# Fitting a nanobody to bacterial thioredoxin 1

The site on bacterial thioredoxin 1 posed a mixed chemical problem. Its loops and nearby helices offered aromatic rings and a proline, which suit nonpolar partners, alongside lysines and arginines, whose charges are costly to bury unpaired. A binder had to accommodate both.

Target sequence: MAFEPDQTPPTRDELDKTTGTVVVQFGTGWCGYCNRFAPIFERLVKQYPDVQPIWVEDGPGRVLGRTFKVKLWPTLVFLKDGKVVTQLVRPTEAEAAAAFAEITS

Starting nanobody: QVQLVESGGGLVQAGGSLRLSCAASGSIFSILLMGWYRQAPGKERELVAAILSEGDTKYADSVKGRFTISRDNAKNTVYLQMNSLKPEDTAVYYCNFDITLEVGGEEELFDYWGKGTPVTVSS

Predicted structure:
Amino acid sequence: MAFEPDQTPPTRDELDKTTGTVVVQFGTGWCGYCNRFAPIFERLVKQYPDVQPIWVEDGPGRVLGRTFKVKLWPTLVFLKDGKVVTQLVRPTEAEAAAAFAEITS
Amino acid sequence: QVQLVESGGGLVQAGGSLRLSCAASGSIFSILLMGWYRQAPGKERELVAAILSEGDTKYADSVKGRFTISRDNAKNTVYLQMNSLKPEDTAVYYCNFDITLEVGGEEELFDYWGKGTPVTVSS
């Protein structure tokens, strides 16, 4: 479960048409904040199996993050039935956990 | 209005060194990423090196150990120290910044590219 530069991300339209609960994490594998957050994210994903995680590589020429106005890494975007519920920038474990709990309640 | 200005390119003999600089001008809130790409004739543009605001770096395998990227946040400037240059390093070098600007009261991230600075490494 890691950022992969050659993986094709979903389009914004594809995300807008999803059903259920999705979390999208934007970042890159060489970002220190992203690497420090990774074990926190892995634990939360395991704790909330109904939330579908998607990892999206961001950087020059990458468009999906710009559609969510991502400006720092990592950024988490929580979607329910295709709608953004909350968006977290460089969250603490407590902030991320609260968002996972909220979107599944 | 943001502009990127590269400098430091030129002609150098194999084994030599060059230092490229790229400075961003304009009203800038912050810069997440500064990077260098290069494009040789008939080839695709490729990443050379990049550096994040927190200091994390990435290098193309072909330049590791020979090139060093650094940034000066106070001057909104990125540098590329190129040592042990080879003829295959001949290319036009472009700087690329991901810059946060304040637009209509909101902070947004934009890509900017320089015009390029040619580097020729002769044998």

All structures and binding effects described here were computed, and none was measured. Numbering runs sequentially along each chain, without an antibody scheme. Every swap was in the nanobody's binding loops (CDRs), and each round was compared with the baseline, the best design up to then.

## Round 1: L32W, E54M, D98L

L32W, E54M and D98L, one in each CDR, greatly reduced predicted binding. Binder L32 had rested against target W73, while E54 and D98 formed salt bridges with target R90 and R66. The variant could not be placed reliably, so neither the added bulk nor the lost charges could be singled out.

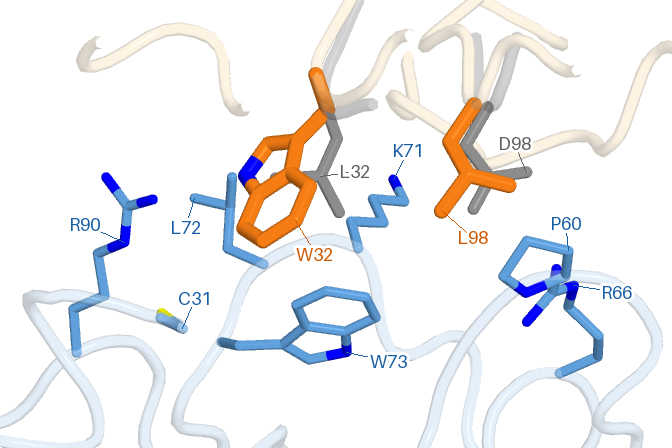
L32W and D98L near target W73 and R66, with old side chains gray, new ones orange and target residues blue. Here and below, any dashes link polar atoms that lie close in one sampled model; a bond that most other predictions lack is treated as absent in the text.

## Round 2: E54H, D98G, D111E

Predicted affinity fell sharply with E54H in CDR2 and D98G and D111E in CDR3. Binder D111 had bridged to target R66 and hydrogen-bonded to the backbone of target G61. Glutamate kept the charge but reached farther, while the other swaps removed acids. No dependable pose emerged.

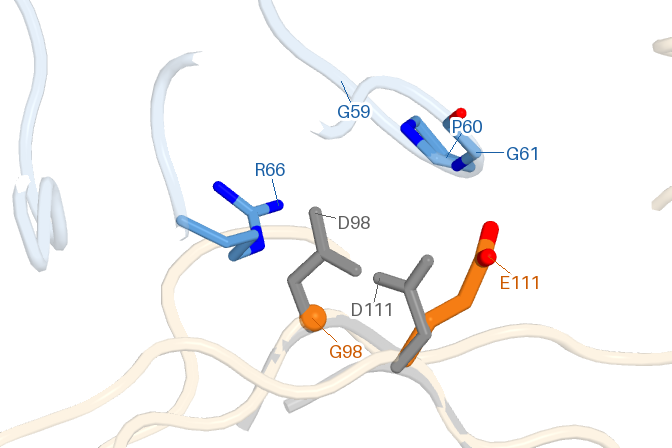
D111E and D98G, overlaid on the baseline pose, near target G61 and R66.

## Round 3: I51M, D111P

I51M in CDR2 and D111P in CDR3 reduced predicted binding. Binder position 51 only grazed target W30 either way. Proline, lacking a carboxylate, kept none of D111's contacts, and binder D98 also lost target R66. Binder W113 gained contact with target P60, apparently too little to compensate.

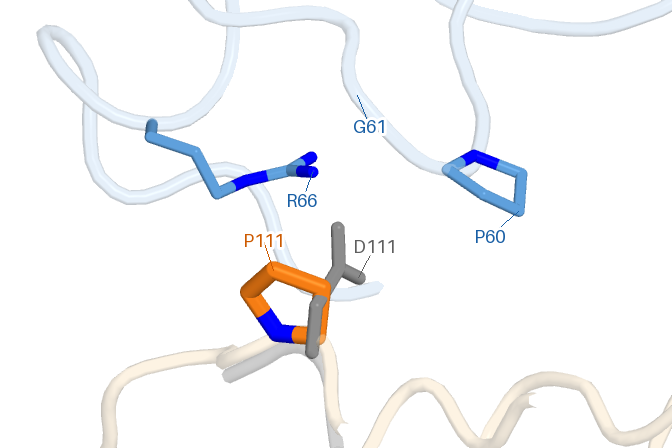
D111P beside target P60, G61 and R66.

## Round 4: N96L, E108D

With N96L and E108D in CDR3, predicted affinity rose, and this pair became the baseline. Leucine kept position 96 against target P60, and the shorter D108 lay against target K69 while retaining its salt bridge. Binder E107 traded its salt bridge with target K71 for a backbone hydrogen bond, and binder L33 left target W73. A closer CDR3 fit may have helped, but neither swap was isolated.

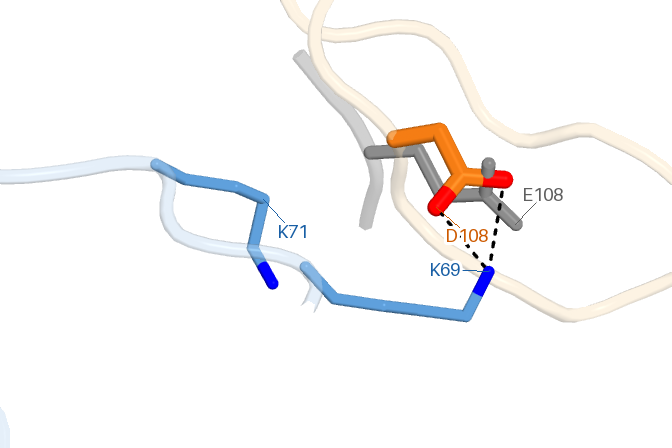
E108D near target K69 and K71.

## Round 5: E54D, F110Y

Predicted binding was essentially unchanged by E54D in CDR2 and F110Y in CDR3, so the baseline stayed. The shorter D54 still touched target Y33 but lost the bridge to target R90, suggesting that this bridge was dispensable. Either ring at binder position 110 merely brushed target R66.

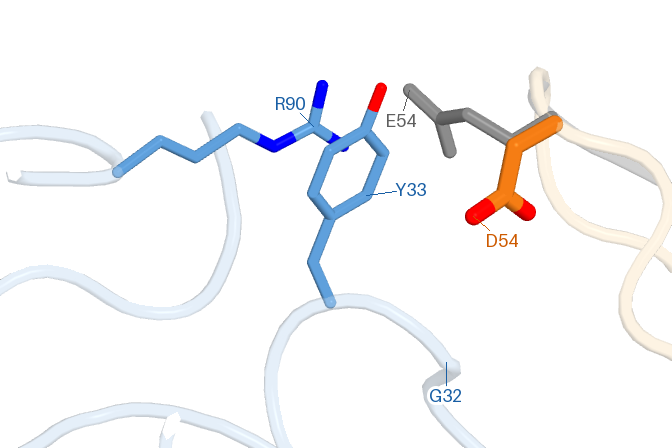
E54D near target G32, Y33 and R90.

## Round 6: K58I, T100L

K58I in CDR2 and T100L in CDR3 caused a large decrease in predicted affinity. Binder K58 had lain against target W30, whereas T100 hardly reached target K71. Branched isoleucine may have suited the ring less than flexible lysine, but the variant's placement was too uncertain to tell.

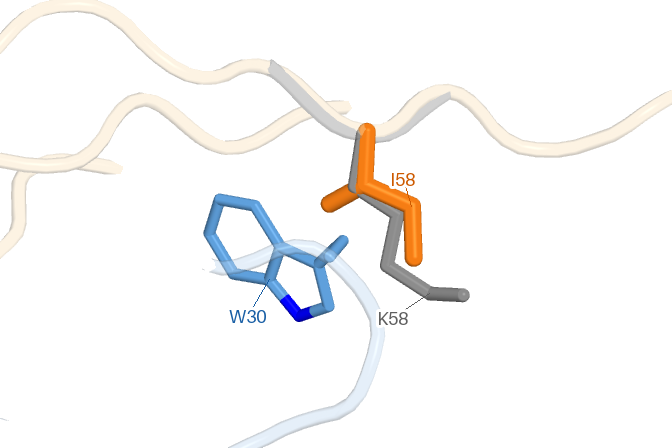
K58I, overlaid on the baseline pose, beside target W30.

## Round 7: L52F, E107V

L52F in CDR2 and E107V in CDR3 strongly reduced predicted binding. Binder L52 had nestled among target W30, C31 and W73, and E107 had contacted target K71. Phenylalanine might have crowded that nook, and valine removed a charge near the lysine; no reliable complex was available to check.

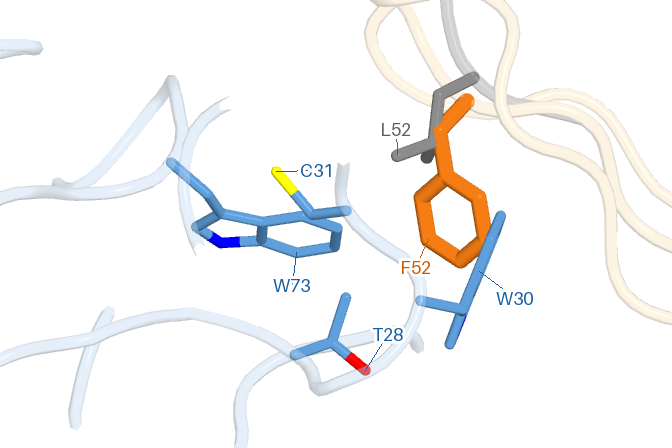
L52F, overlaid on the baseline pose, among target W30, C31 and W73.

## Round 8: A50R, L109F

Predicted affinity dropped steeply after A50R in CDR2 and L109F in CDR3. Binder A50 had sat against target W30, and L109 against target R66 and K71. Both replacements were larger, and arginine brought positive charge toward a basic site. These were plausible liabilities, though the binding geometry remained unresolved.

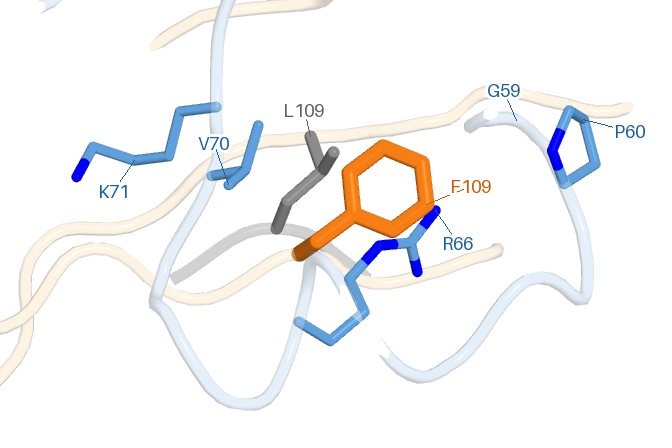
L109F, overlaid on the baseline pose, near target R66 and K71.

## Round 9: T57A, D108T, D111N

T57A in CDR2, with D108T and D111N in CDR3, reduced predicted binding by a wide margin. Binder position 57 remained peripheral to target W30, and T108 let go of target K69. N111 only skimmed target P60 and G61, while binder D98 and L109 also lost target R66. Binder E106 and E107 gained bridges to target K69 and K71, but these seemingly could not replace the hold on the arginine.

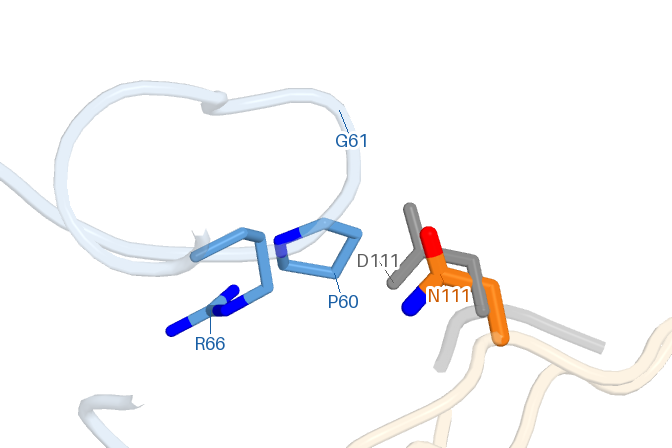
D111N near target P60, G61 and R66.

## Round 10: L33N, D56V

Predicted affinity decreased greatly with L33N in CDR1 and D56V in CDR2. Binder L33 had covered target W30 and P60, and D56 had hydrogen-bonded to the backbone of target G32. The swaps inverted the polarity of both positions, a likely mismatch, and left no trustworthy pose.

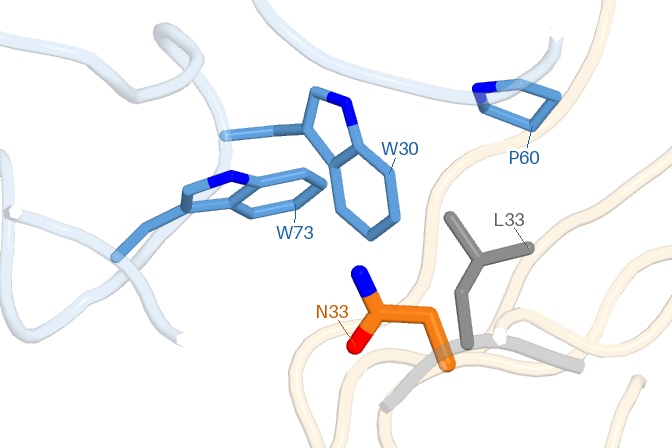
L33N, overlaid on the baseline pose, near target W30, P60 and W73.

## Round 11: F110Y, D111G

F110Y and D111G in CDR3 lowered predicted affinity. Neither new residue held the target steadily, and binder D98 again lost target R66. Since F110Y had been tolerated in round 5, the likelier cause was removing D111's links to target P60, G61 and R66.

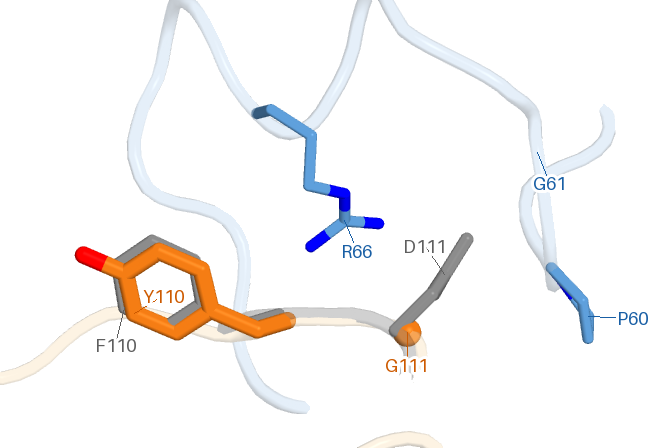
D111G and F110Y near target P60, G61 and R66.

## Round 12: L33Y, T57L, L109Y

Predicted binding was reduced by L33Y, T57L and L109Y, in CDR1, CDR2 and CDR3 respectively. The new tyrosine at 33 kept target W30 and P60, and position 57 stayed marginal. Binder Y109 held target R66 but lost K71, perhaps fitting less well than leucine. Binder L32 shifted from target W73 to K71, and binder D98 lost its salt bridge, although E106 and E107 gained bridges to the target's lysines.

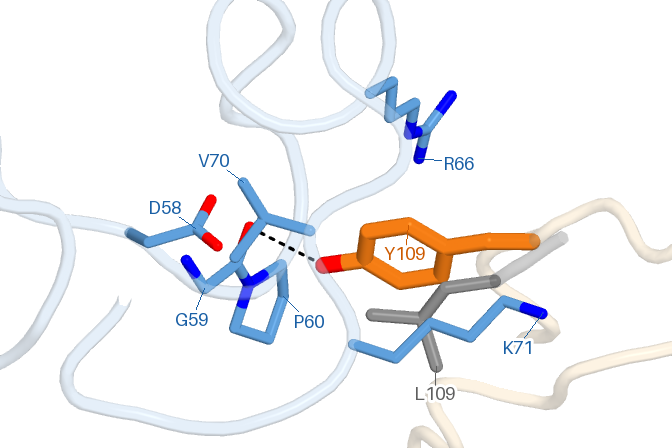
L109Y near target R66, V70 and K71.

## Round 13: L32G, D56W, D111I

L32G, D56W and D111I, again one per CDR, brought a large fall in predicted affinity. They removed the side chain touching target W73 and both aspartates that had bonded to the target's backbone. The variant had no credible placement, leaving their separate effects unknown.

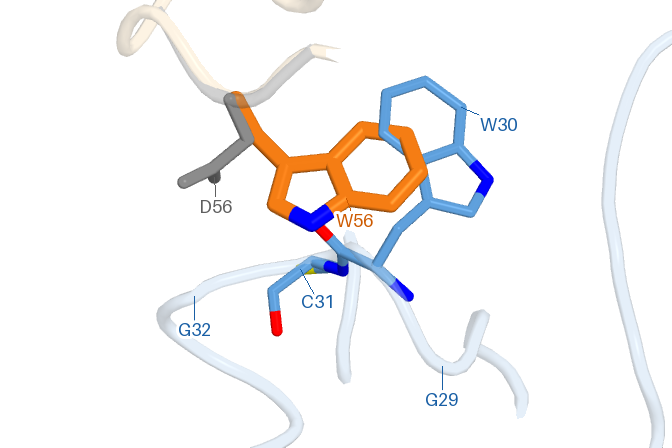
D56W, overlaid on the baseline pose, near target W30, C31 and G32.

## Round 14: L96Q, D98S, D108N

L96Q, D98S and D108N in CDR3 improved predicted binding and were carried forward as the baseline. Q96 still met target P60. S98 and N108 gave up their bridges to target R66 and K69, keeping only faint contacts. Binder E106 took over K69, while E107 lost its backbone hydrogen bond. The two removed acids may have been redundant, but the contacts did not clearly explain the gain.

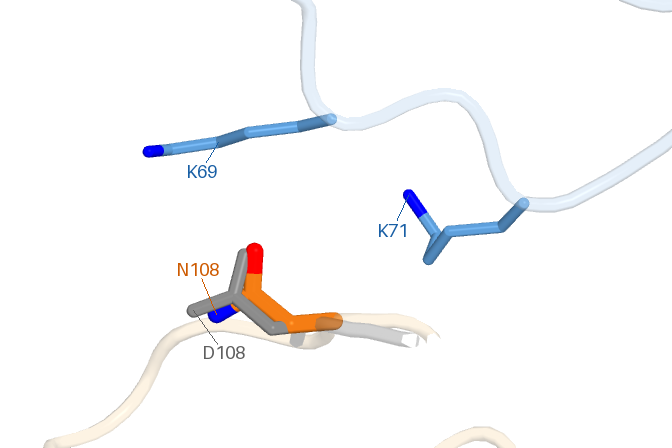
D108N near target K69 and K71.

## Round 15: E54W, E107S, N108S

Predicted affinity fell heavily with E54W in CDR2 and E107S and N108S in CDR3. Binder E54 had engaged target Y33 and R90, and E107 target K71; N108 had made little contact. Bulk at 54 or further loss of negative charge might have mattered, but the modelled complex was unreliable.

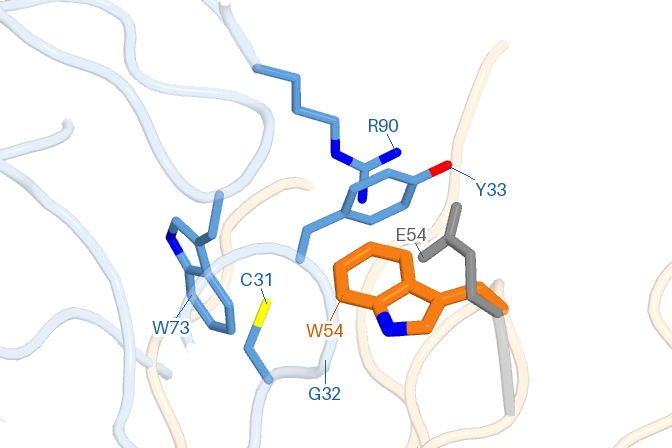
E54W, overlaid on the baseline pose, near target Y33 and R90.

## Round 16: E54D, N108E, L109F

E54D in CDR2, with N108E and L109F in CDR3, greatly reduced predicted binding. D54 kept target Y33 and R90, E108 bridged to target K69, and the binder's CDR1 gained contacts. However, F109 lost target K71, and binder D111 lost its bridge to target R66. The larger ring may have disturbed that pairing.

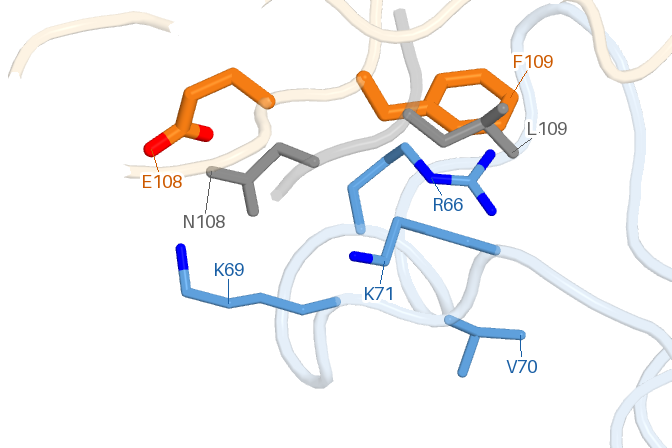
L109F and N108E near target R66, K69 and K71.

## What the target asked of a binder

The best design came from round 14. It differed from the start by N96Q, D98S and E108N, and had much higher predicted affinity and a confidently modelled interface.

Final nanobody: QVQLVESGGGLVQAGGSLRLSCAASGSIFSILLMGWYRQAPGKERELVAAILSEGDTKYADSVKGRFTISRDNAKNTVYLQMNSLKPEDTAVYYCQFSITLEVGGEENLFDYWGKGTPVTVSS

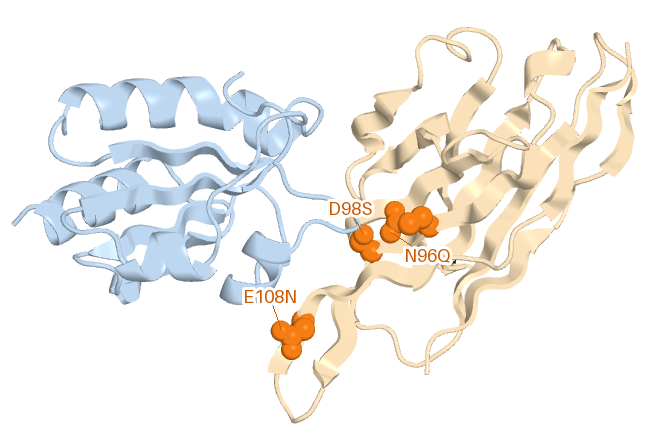
The final complex, with the target pale blue, the binder pale orange and side chains differing from the start as orange spheres.

The predictions favored compact nonpolar side chains at binder L32, L33, A50 and L52 around target W30, P60 and W73, with binder K58 alongside W30. They favored aspartate at binder positions 56 and 111 for the backbone of target G32 and G61, with D111 also pairing with target R66. Leucine at 109 spanned target R66 and K71, while binder E106 and E107 met target K69 and K71.

Binder position 54 accepted either acid in round 5, position 96 took leucine or glutamine against target P60, and 98 and 108 could be neutral. The changes to avoid were replacing D111, putting aromatic rings at 109 and enlarging the residues around the target's tryptophans. Because swaps always came in groups, these preferences remained inferences.